User: An arginine on a helix of my target, a histidine kinase from Oxalobacteraceae, meets several side chains of a nanobody. What does the site around it look like?

Target sequence: MRKMKSLFAMLGLMAVFSCATAADRGSADDAVALVKKGISLMQKSGKDNLIQEVNGKNPQVLDRDLYLSVWDLKANVLAHGANARMVGKDIIDLKDADGKAFMKEIVTKAASSNSGWVDYKWVDPISKEIQPKSAYFEKVNDTIVSSGYYKAK

Starting nanobody: QVQLQESGGGLVQAGGSLRLSCAASGRTIRAYDVGWFRQAPGKEREFVAAIMGMASFTNYADSVKGRFTISRDNAKNTVYLQMNSLKPEDTAVYYCAADSWSGPEGEYDYWGQGTQVTVSS

Predicted starting complex, target first:
């Protein structure tokens, strides 16, 4: 797949479609970078400022299909870059489409390791369907900042 | 695309009950935040109730709290509005709508055709 354009695309229609889909989506590295950017904004301008930027869908805290979620240590939603109706909800007991208690896992991992990855299924803003998502999270003080990428093919 | 079909409307006496159904096809309803809206003649469409797709949290307009209950049956791909203690001012066309999270916050992308609810004195 790498160098597909330079190798003259004998199967180019499928490869072009796949590349175009991948170009519209953030990678694992992009998700980490967005979380680090959110943490930097919080450290520079305060937690309330980050919350306002995320909930307001400010472009500086969005990257293609990537958005930030901000939680407290009890899994209360402080900010959600894709659906503001989530804000103010206690989601500690929330289960994804497969019954995974992913917020309990995030809070537990954040307490022990400060950062990590959790896989779960969530609504994909591109396809409008429930898709596998891998989320990077990082705890700073009493706050968890997260972004996930969709493993669309 | 998700398609929505309302049913269960009709004529009912004040104090009575109705259950509206919003059957979805084409997509799983759980992927969407789903709302009920209503519009009385000469009035603007107003929010009634909503249920969040993945999180299942509910919200209600103040005028219907304690009387109306929104619910979802994922196996039937259907959202319900149970309407109890109906009043003449509940008379309206009721619409089911779905938000795919693709547009501005609070905008619903997909709408059903509506079902008439008439509450007589």
């Amino acid at each position: 797949m790498r160098k597909m354009k330079s190798l003259f695309a004998m199967l180019g229609l499928m490869a072009v479609f796949s590349c175009a889909t991948a170009a519209d989506r953030g990678s694992a590295d992009d998700a980490v970078a967005l979380v680090k950017k959110g943490i930097s904004l919080m450290q520079k301008s305060g937690k309330d400022n980050l919350i306002q930027e995320v909930n307001g869908k400010n472009p500086q805290v969005l990257d293609r299909d990537l958005y930030l979620s901000v939680w407290d240590l009890k899994a209360n939603v402080l900010a959600h870059g894709a659906n503001a109706r989530m804000v103010g909800k206690d989601i500690i007991d929330l289960k994804d489409a497969d019954g995974k208690a992913f917020m309990k896992e995030i809070v537990t991992k954040a307490a022990s390791s400060n950062s990590g990855w959790v896989d779960y299924k969530w609504v994909d803003p591109i396809s409008k369907e429930i898709q596998p998502k891998s989320a990077y999270f990082e705890k700073v003080n009493d706050t968890i900042v997260s972004s996930g990428y969709y493993k669309a093919k | 695309q998700v398609q929505l079909q309302e049913s269960g409307g009709g004529l009912v006496q004040a104090g009575g009950s109705l259950r509206l159904s919003c059957a979805a096809s084409g997509r799983t309803i759980r992927a969407y935040d789903v709302g009920w809206f209503r519009q009385a003649p000469g009035k603007e469409r107003e929010f009634v109730a909503a249920i969040m797709g993945m999180a299942s949290f509910t919200n209600y307009a103040d005028s219907v709290k304690g009387r109306f209950t929104i619910s979802r049956d994922n196996a039937k791909n259907t959202v319900y509005l149970q309407m109890n203690s109906l009043k003449p001012e509940d008379t309206a066309v009721y619409y089911c709508a779905a938000d795919s999270w693709s547009g501005p916050e609070g905008e619903y992308d997909y709408w059903g055709q509506g079902t008439q609810v008439t509450v007589s004195s």

Reply: That is target R85, numbering each chain sequentially rather than by an antibody scheme. It forms salt bridges with binder D33 and D99 and rests against binder M52. Nearby, target W122, V123 and I130 offer a nonpolar surface to binder M54, with binder W101 sharing W122 and V123. All structures and binding changes here are computed predictions, and no measurement has confirmed them.

User: What does M54F in CDR2 do?

Reply: M54F is predicted to diminish binding greatly. The methionine lies against target D96, W122, V123 and I130, whereas the phenylalanine variant cannot be placed reliably on the target. A rigid ring may not fit where a flexible chain does.

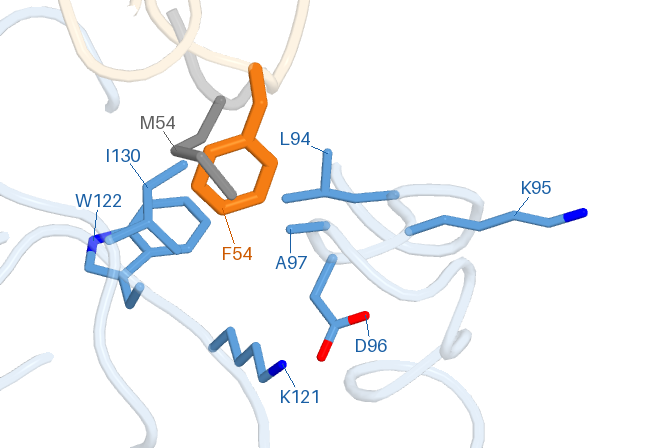
M54F, with the old side chain gray, the new one orange and target residues, including D96, W122 and I130, blue. Only one of the repeated predictions is pictured each time, with dashes for its possible hydrogen bonds; the discussion ignores those that don't recur across predictions.

User: What about F57L+G106Q, in CDR2 and CDR3?

Reply: This pair is predicted to diminish binding relative to the start. Binder F57 touches target K89 and I91, but leucine reaches only K89. Glutamine at 106 meets target A84, where glycine only grazes R85. Binder N59 gains a hydrogen bond to K89, and binder R27 loses its packing against target E129. Losing I91 is a plausible cost, though the two changes are not separated.

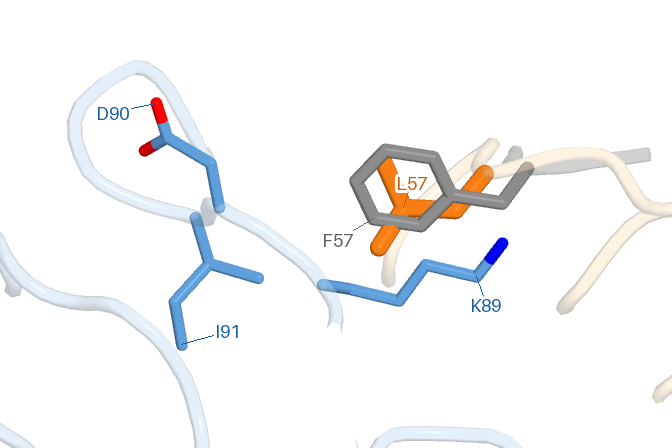
F57L beside target K89, D90 and I91.

User: And D99R in CDR3?

Reply: D99R is predicted to boost binding greatly, and it becomes the best design so far. A salt bridge to target R85 gives way to an arginine lying against R85, despite their like charges. Binder W101 gains backbone hydrogen bonds to target N83 and R85, plus contact with M86. Binder D33 loses its N83 hydrogen bond and R85 packing, and binder E105 leaves target A84. The better seating of W101 seems to outweigh these losses and the repulsion.

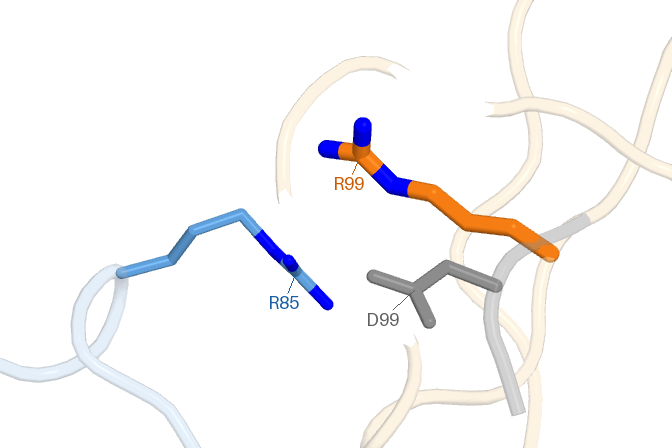
D99R next to target R85.

User: With R99 carried forward, how does A31K in CDR1 fare?

Reply: It is predicted to diminish binding sharply. The small alanine sits against target I130, and with lysine no dependable arrangement of the complex emerges. A long, charged chain may be hard to accommodate at this nonpolar spot.

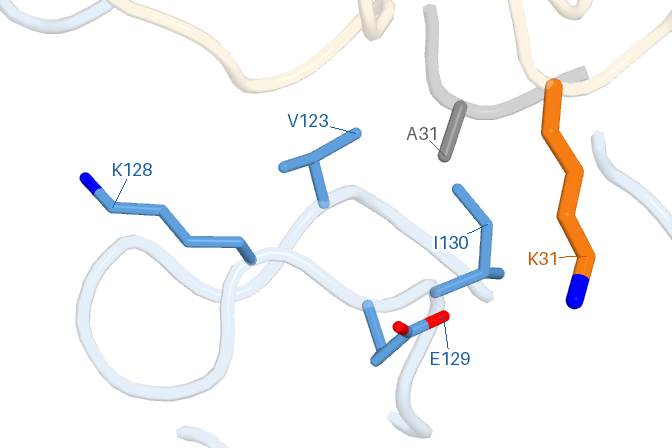
A31K among target V123, K128, E129 and I130.

User: What happens with S100D in CDR3?

Reply: Predicted binding is essentially unchanged, so serine stays. Both residues touch target K128, and aspartate adds a salt bridge to it. That attraction may only repay the cost of stripping water from the charges.

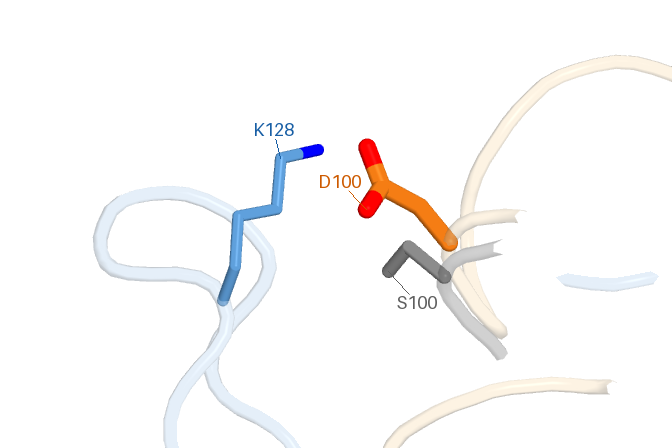
S100D alongside target K128.

User: How about M54L?

Reply: Leucine is predicted to diminish binding. Like methionine in the best design so far, it touches target W122, V123 and I130, but binder A31 loses contact with I130. Its branched shape may shift the neighbouring CDR1, suggesting that being nonpolar is not enough here.

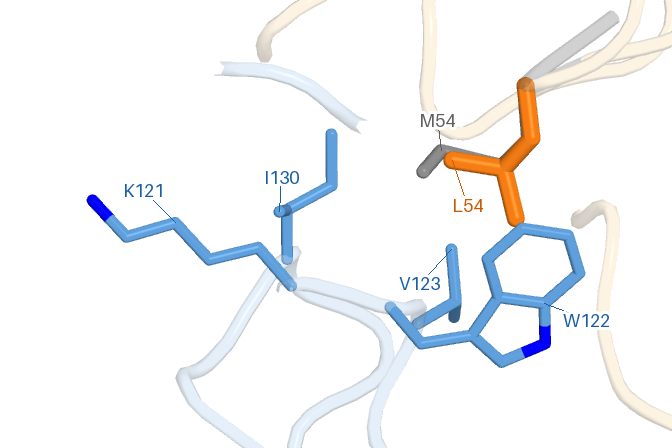
M54L with target K121, W122, V123 and I130.

User: What comes of R27I+G103Y, in CDR1 and CDR3?

Reply: Together they are predicted to diminish binding. Binder R27 packs against target E129 and forms a salt bridge with it, while isoleucine finds no lasting partner. Binder G103 has a backbone hydrogen bond to target R85, while tyrosine just brushes A82. Binder T28, A31 and A55 gain contacts with target E129, V123 and M86 respectively, apparently too little to replace the lost polar links.

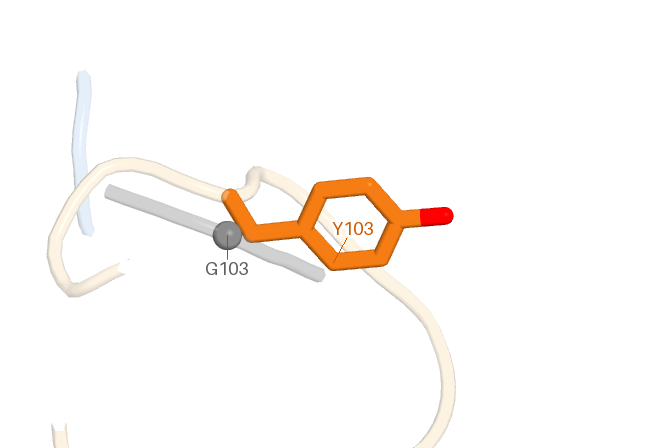
G103Y, with no target residue near enough to be drawn.

User: And F57I+S100Y?

Reply: This variant is predicted to diminish binding. Isoleucine at 57 keeps target K89 but loses I91. Tyrosine at 100 keeps target K128 and adds V123 and a backbone hydrogen bond to R85. Elsewhere, binder S102 meets target N83, and binder A31 leaves I130. The loss at 57 could be masking a useful change at 100, but the pair cannot settle that.

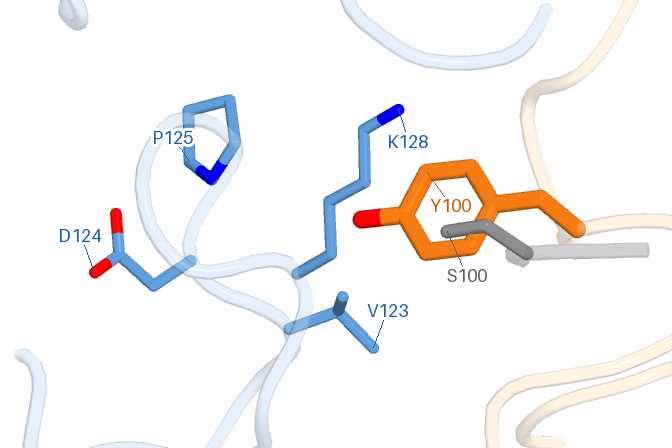
S100Y near target V123, D124, P125 and K128.

User: What does A55F in CDR2 do?

Reply: A55F is predicted to diminish binding by a wide margin. Alanine hardly reaches target L94, whereas phenylalanine presses against M86, L94 and W122, and binder S100 gains a backbone hydrogen bond to R85. Only the contact between binder A31 and target I130 disappears, so the contacts do not explain such a large drop.

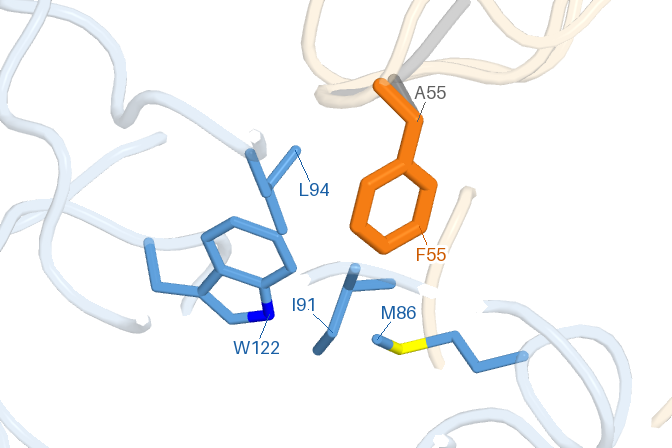
A55F among target M86, I91, L94 and W122.

User: How does D33N in CDR1 turn out?

Reply: It is predicted to diminish binding severely. Aspartate forms a salt bridge with target R85, and the asparagine variant has no trustworthy placement. Since the two are similar in size, the charge probably matters, perhaps especially with binder R99 also close to R85.

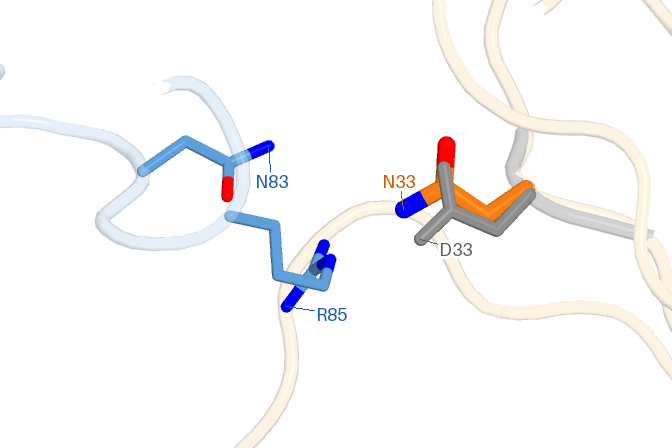
D33N, laid onto the earlier design's pose, with target N83 and R85.

User: What about M54Q?

Reply: Glutamine is predicted to diminish binding greatly. It keeps target W122 and I130 but loses V123, and binder A31 loses I130. A polar amide presumably suits this surface poorly. Taken with phenylalanine and leucine, this suggests the position needs a chain that is both flexible and nonpolar.

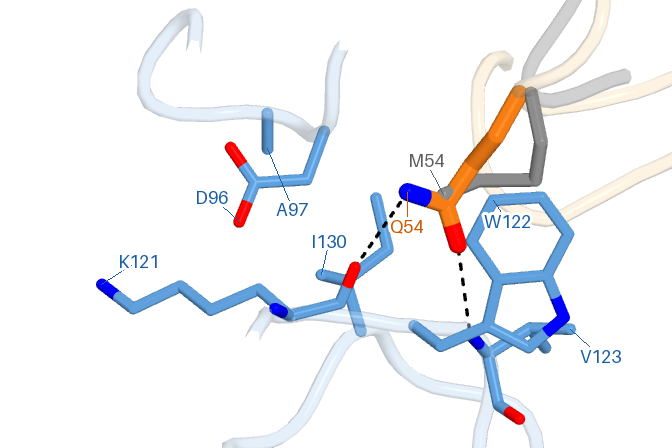
M54Q with target residues including W122, V123 and I130.

User: And S102D in CDR3?

Reply: S102D is predicted to boost binding, so it joins R99 in the best design so far. Serine's hydrogen bond to target K128 becomes a salt bridge with added packing. Aspartate at binder position 100 pairs with the same lysine without benefit, so the value of a charge pair seems to depend on its placement.

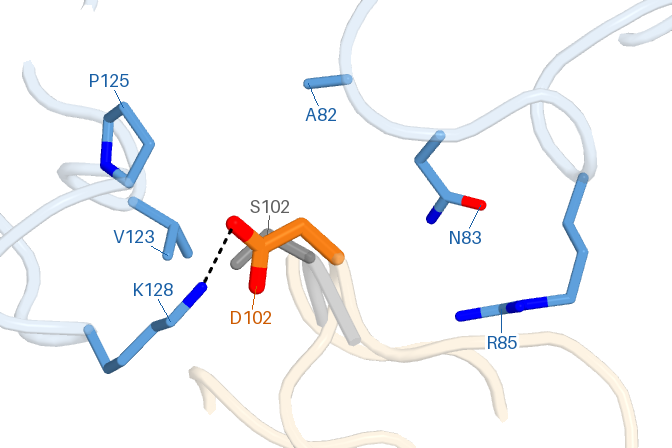
S102D with target residues including R85, P125 and K128.

User: From there, what does D102E+G103S do?

Reply: The combination is predicted to diminish binding steeply. Glutamate keeps the packing and salt bridge with target K128, serine keeps the backbone hydrogen bond to target R85, and binder T28 gains contact with target I130. These contacts leave the drop unexplained. The longer acid or the loss of glycine's flexibility might strain the loop.

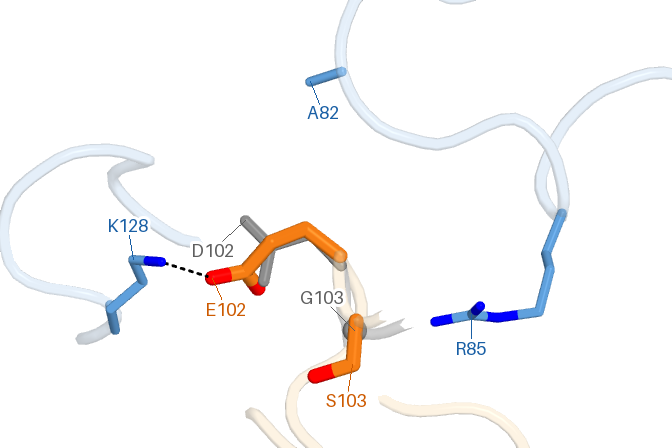
D102E+G103S near target A82, R85 and K128, with the old binder laid onto the new pose.

User: How does S100W+D102Y fare?

Reply: This pair is predicted to boost binding, and both changes join R99 in the best design so far. Serine at 100 by now only skims target R85 and K128, whereas tryptophan lies against P125 and K128. Tyrosine at 102 gives up the K128 salt bridge to contact target Y67, A82, V123 and P125, with hydrogen bonds to Y150 and the V123 backbone. Binder A31 moves from target I130 to V123, while binder M52 and W101 lose target M86 and A82 respectively. Broader aromatic coverage likely outweighs the losses, though neither change can be credited alone.

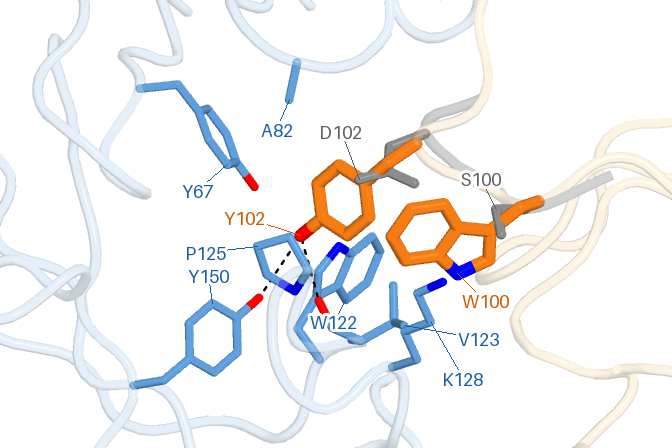
S100W+D102Y with target residues including Y67, V123, P125, K128 and Y150.

User: What about R99Q+Y102E?

Reply: These changes are predicted to diminish binding. Glutamine at 99 removes the like charge beside target R85 but makes little contact with it. Glutamate at 102 keeps target A82 and P125, losing Y67, V123 and the tyrosine's hydrogen bonds. Binder W100 shifts from target P125 to V123, binder A31 leaves V123, and binder R27 gains a hydrogen bond to the target S127 backbone. Lost packing at either changed position could be responsible.

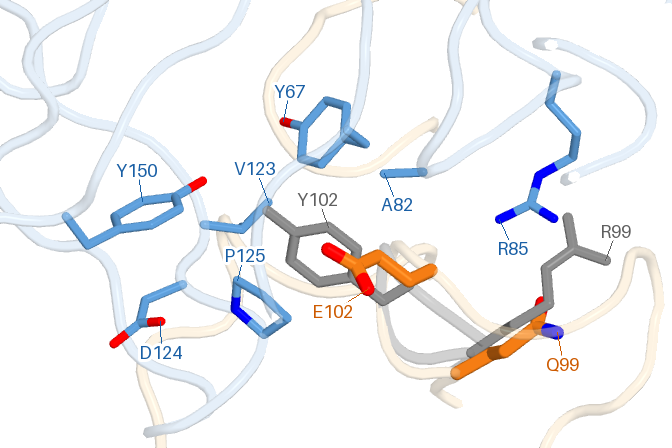
R99Q+Y102E with target residues including Y67, R85, P125 and Y150.

User: And F57M?

Reply: Methionine here is predicted to diminish binding. It holds target K89 but loses I91, just as leucine and isoleucine do. Because this change comes alone, it supports the inference that the phenylalanine ring helps by spanning both residues.

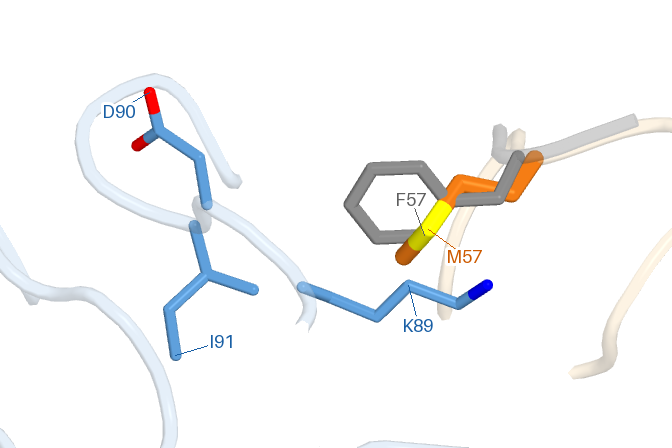
F57M beside target K89, D90 and I91.

User: What does W101Y in CDR3 do?

Reply: It is predicted to leave binding about level, so tryptophan stays. Tyrosine retains the backbone hydrogen bonds to target N83 and R85 and the contacts with N83, M86, W122 and V123, while packing against H80 becomes a hydrogen bond. Binder W100 gains a backbone hydrogen bond to R85, and binder Y102 a hydrogen bond to target Y67. Either ring appears to fill this site adequately.

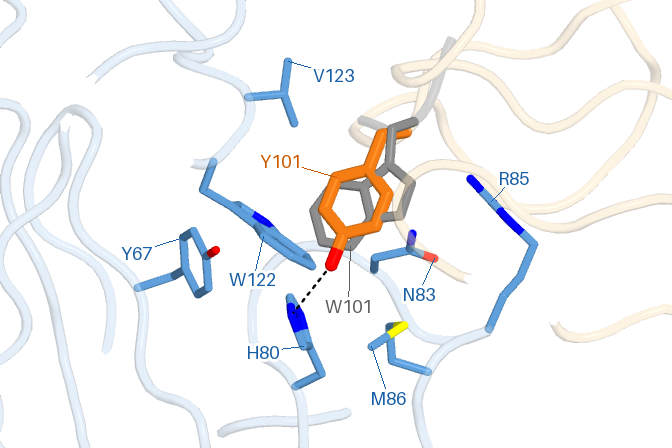
W101Y with target residues including H80, N83, M86 and W122.

User: Which design is best overall?

Reply: It is D99R+S100W+S102Y, a combination predicted to boost binding greatly over the start, with a confidently modelled interface.

Its sequence: QVQLQESGGGLVQAGGSLRLSCAASGRTIRAYDVGWFRQAPGKEREFVAAIMGMASFTNYADSVKGRFTISRDNAKNTVYLQMNSLKPEDTAVYYCAARWWYGPEGEYDYWGQGTQVTVSS

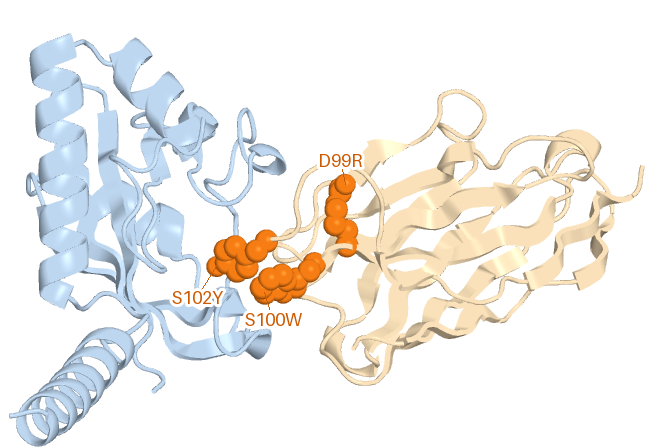
The whole final complex, with the target pale blue, the binder pale orange and side chains that differ from the start as orange spheres.

User: What does this target want from a binder?

Reply: The predictions favor an aromatic stretch in CDR3: W100 against target P125 and K128, tryptophan or tyrosine at 101 against target M86, W122 and V123, and Y102 reaching target Y67 and Y150. Around target R85, they favor a negative charge at binder 33, arginine over aspartate at 99, and backbone hydrogen bonds from 101 and 103. In CDR2, they favor flexible, nonpolar M54 on target W122, V123 and I130, and the F57 ring across target K89 and I91.

They disfavor lysine or phenylalanine in place of the small binder A31 and A55 respectively, a neutral amide at 33, an aromatic, branched or polar substitute at 54, and losing the ring at 57. Keeping binder R27 and G103 also looks prudent, though that evidence comes only from paired changes. Throughout, predicted binding seems to follow how well the loops fit together, and an added salt bridge or a larger side chain is no guarantee of a gain.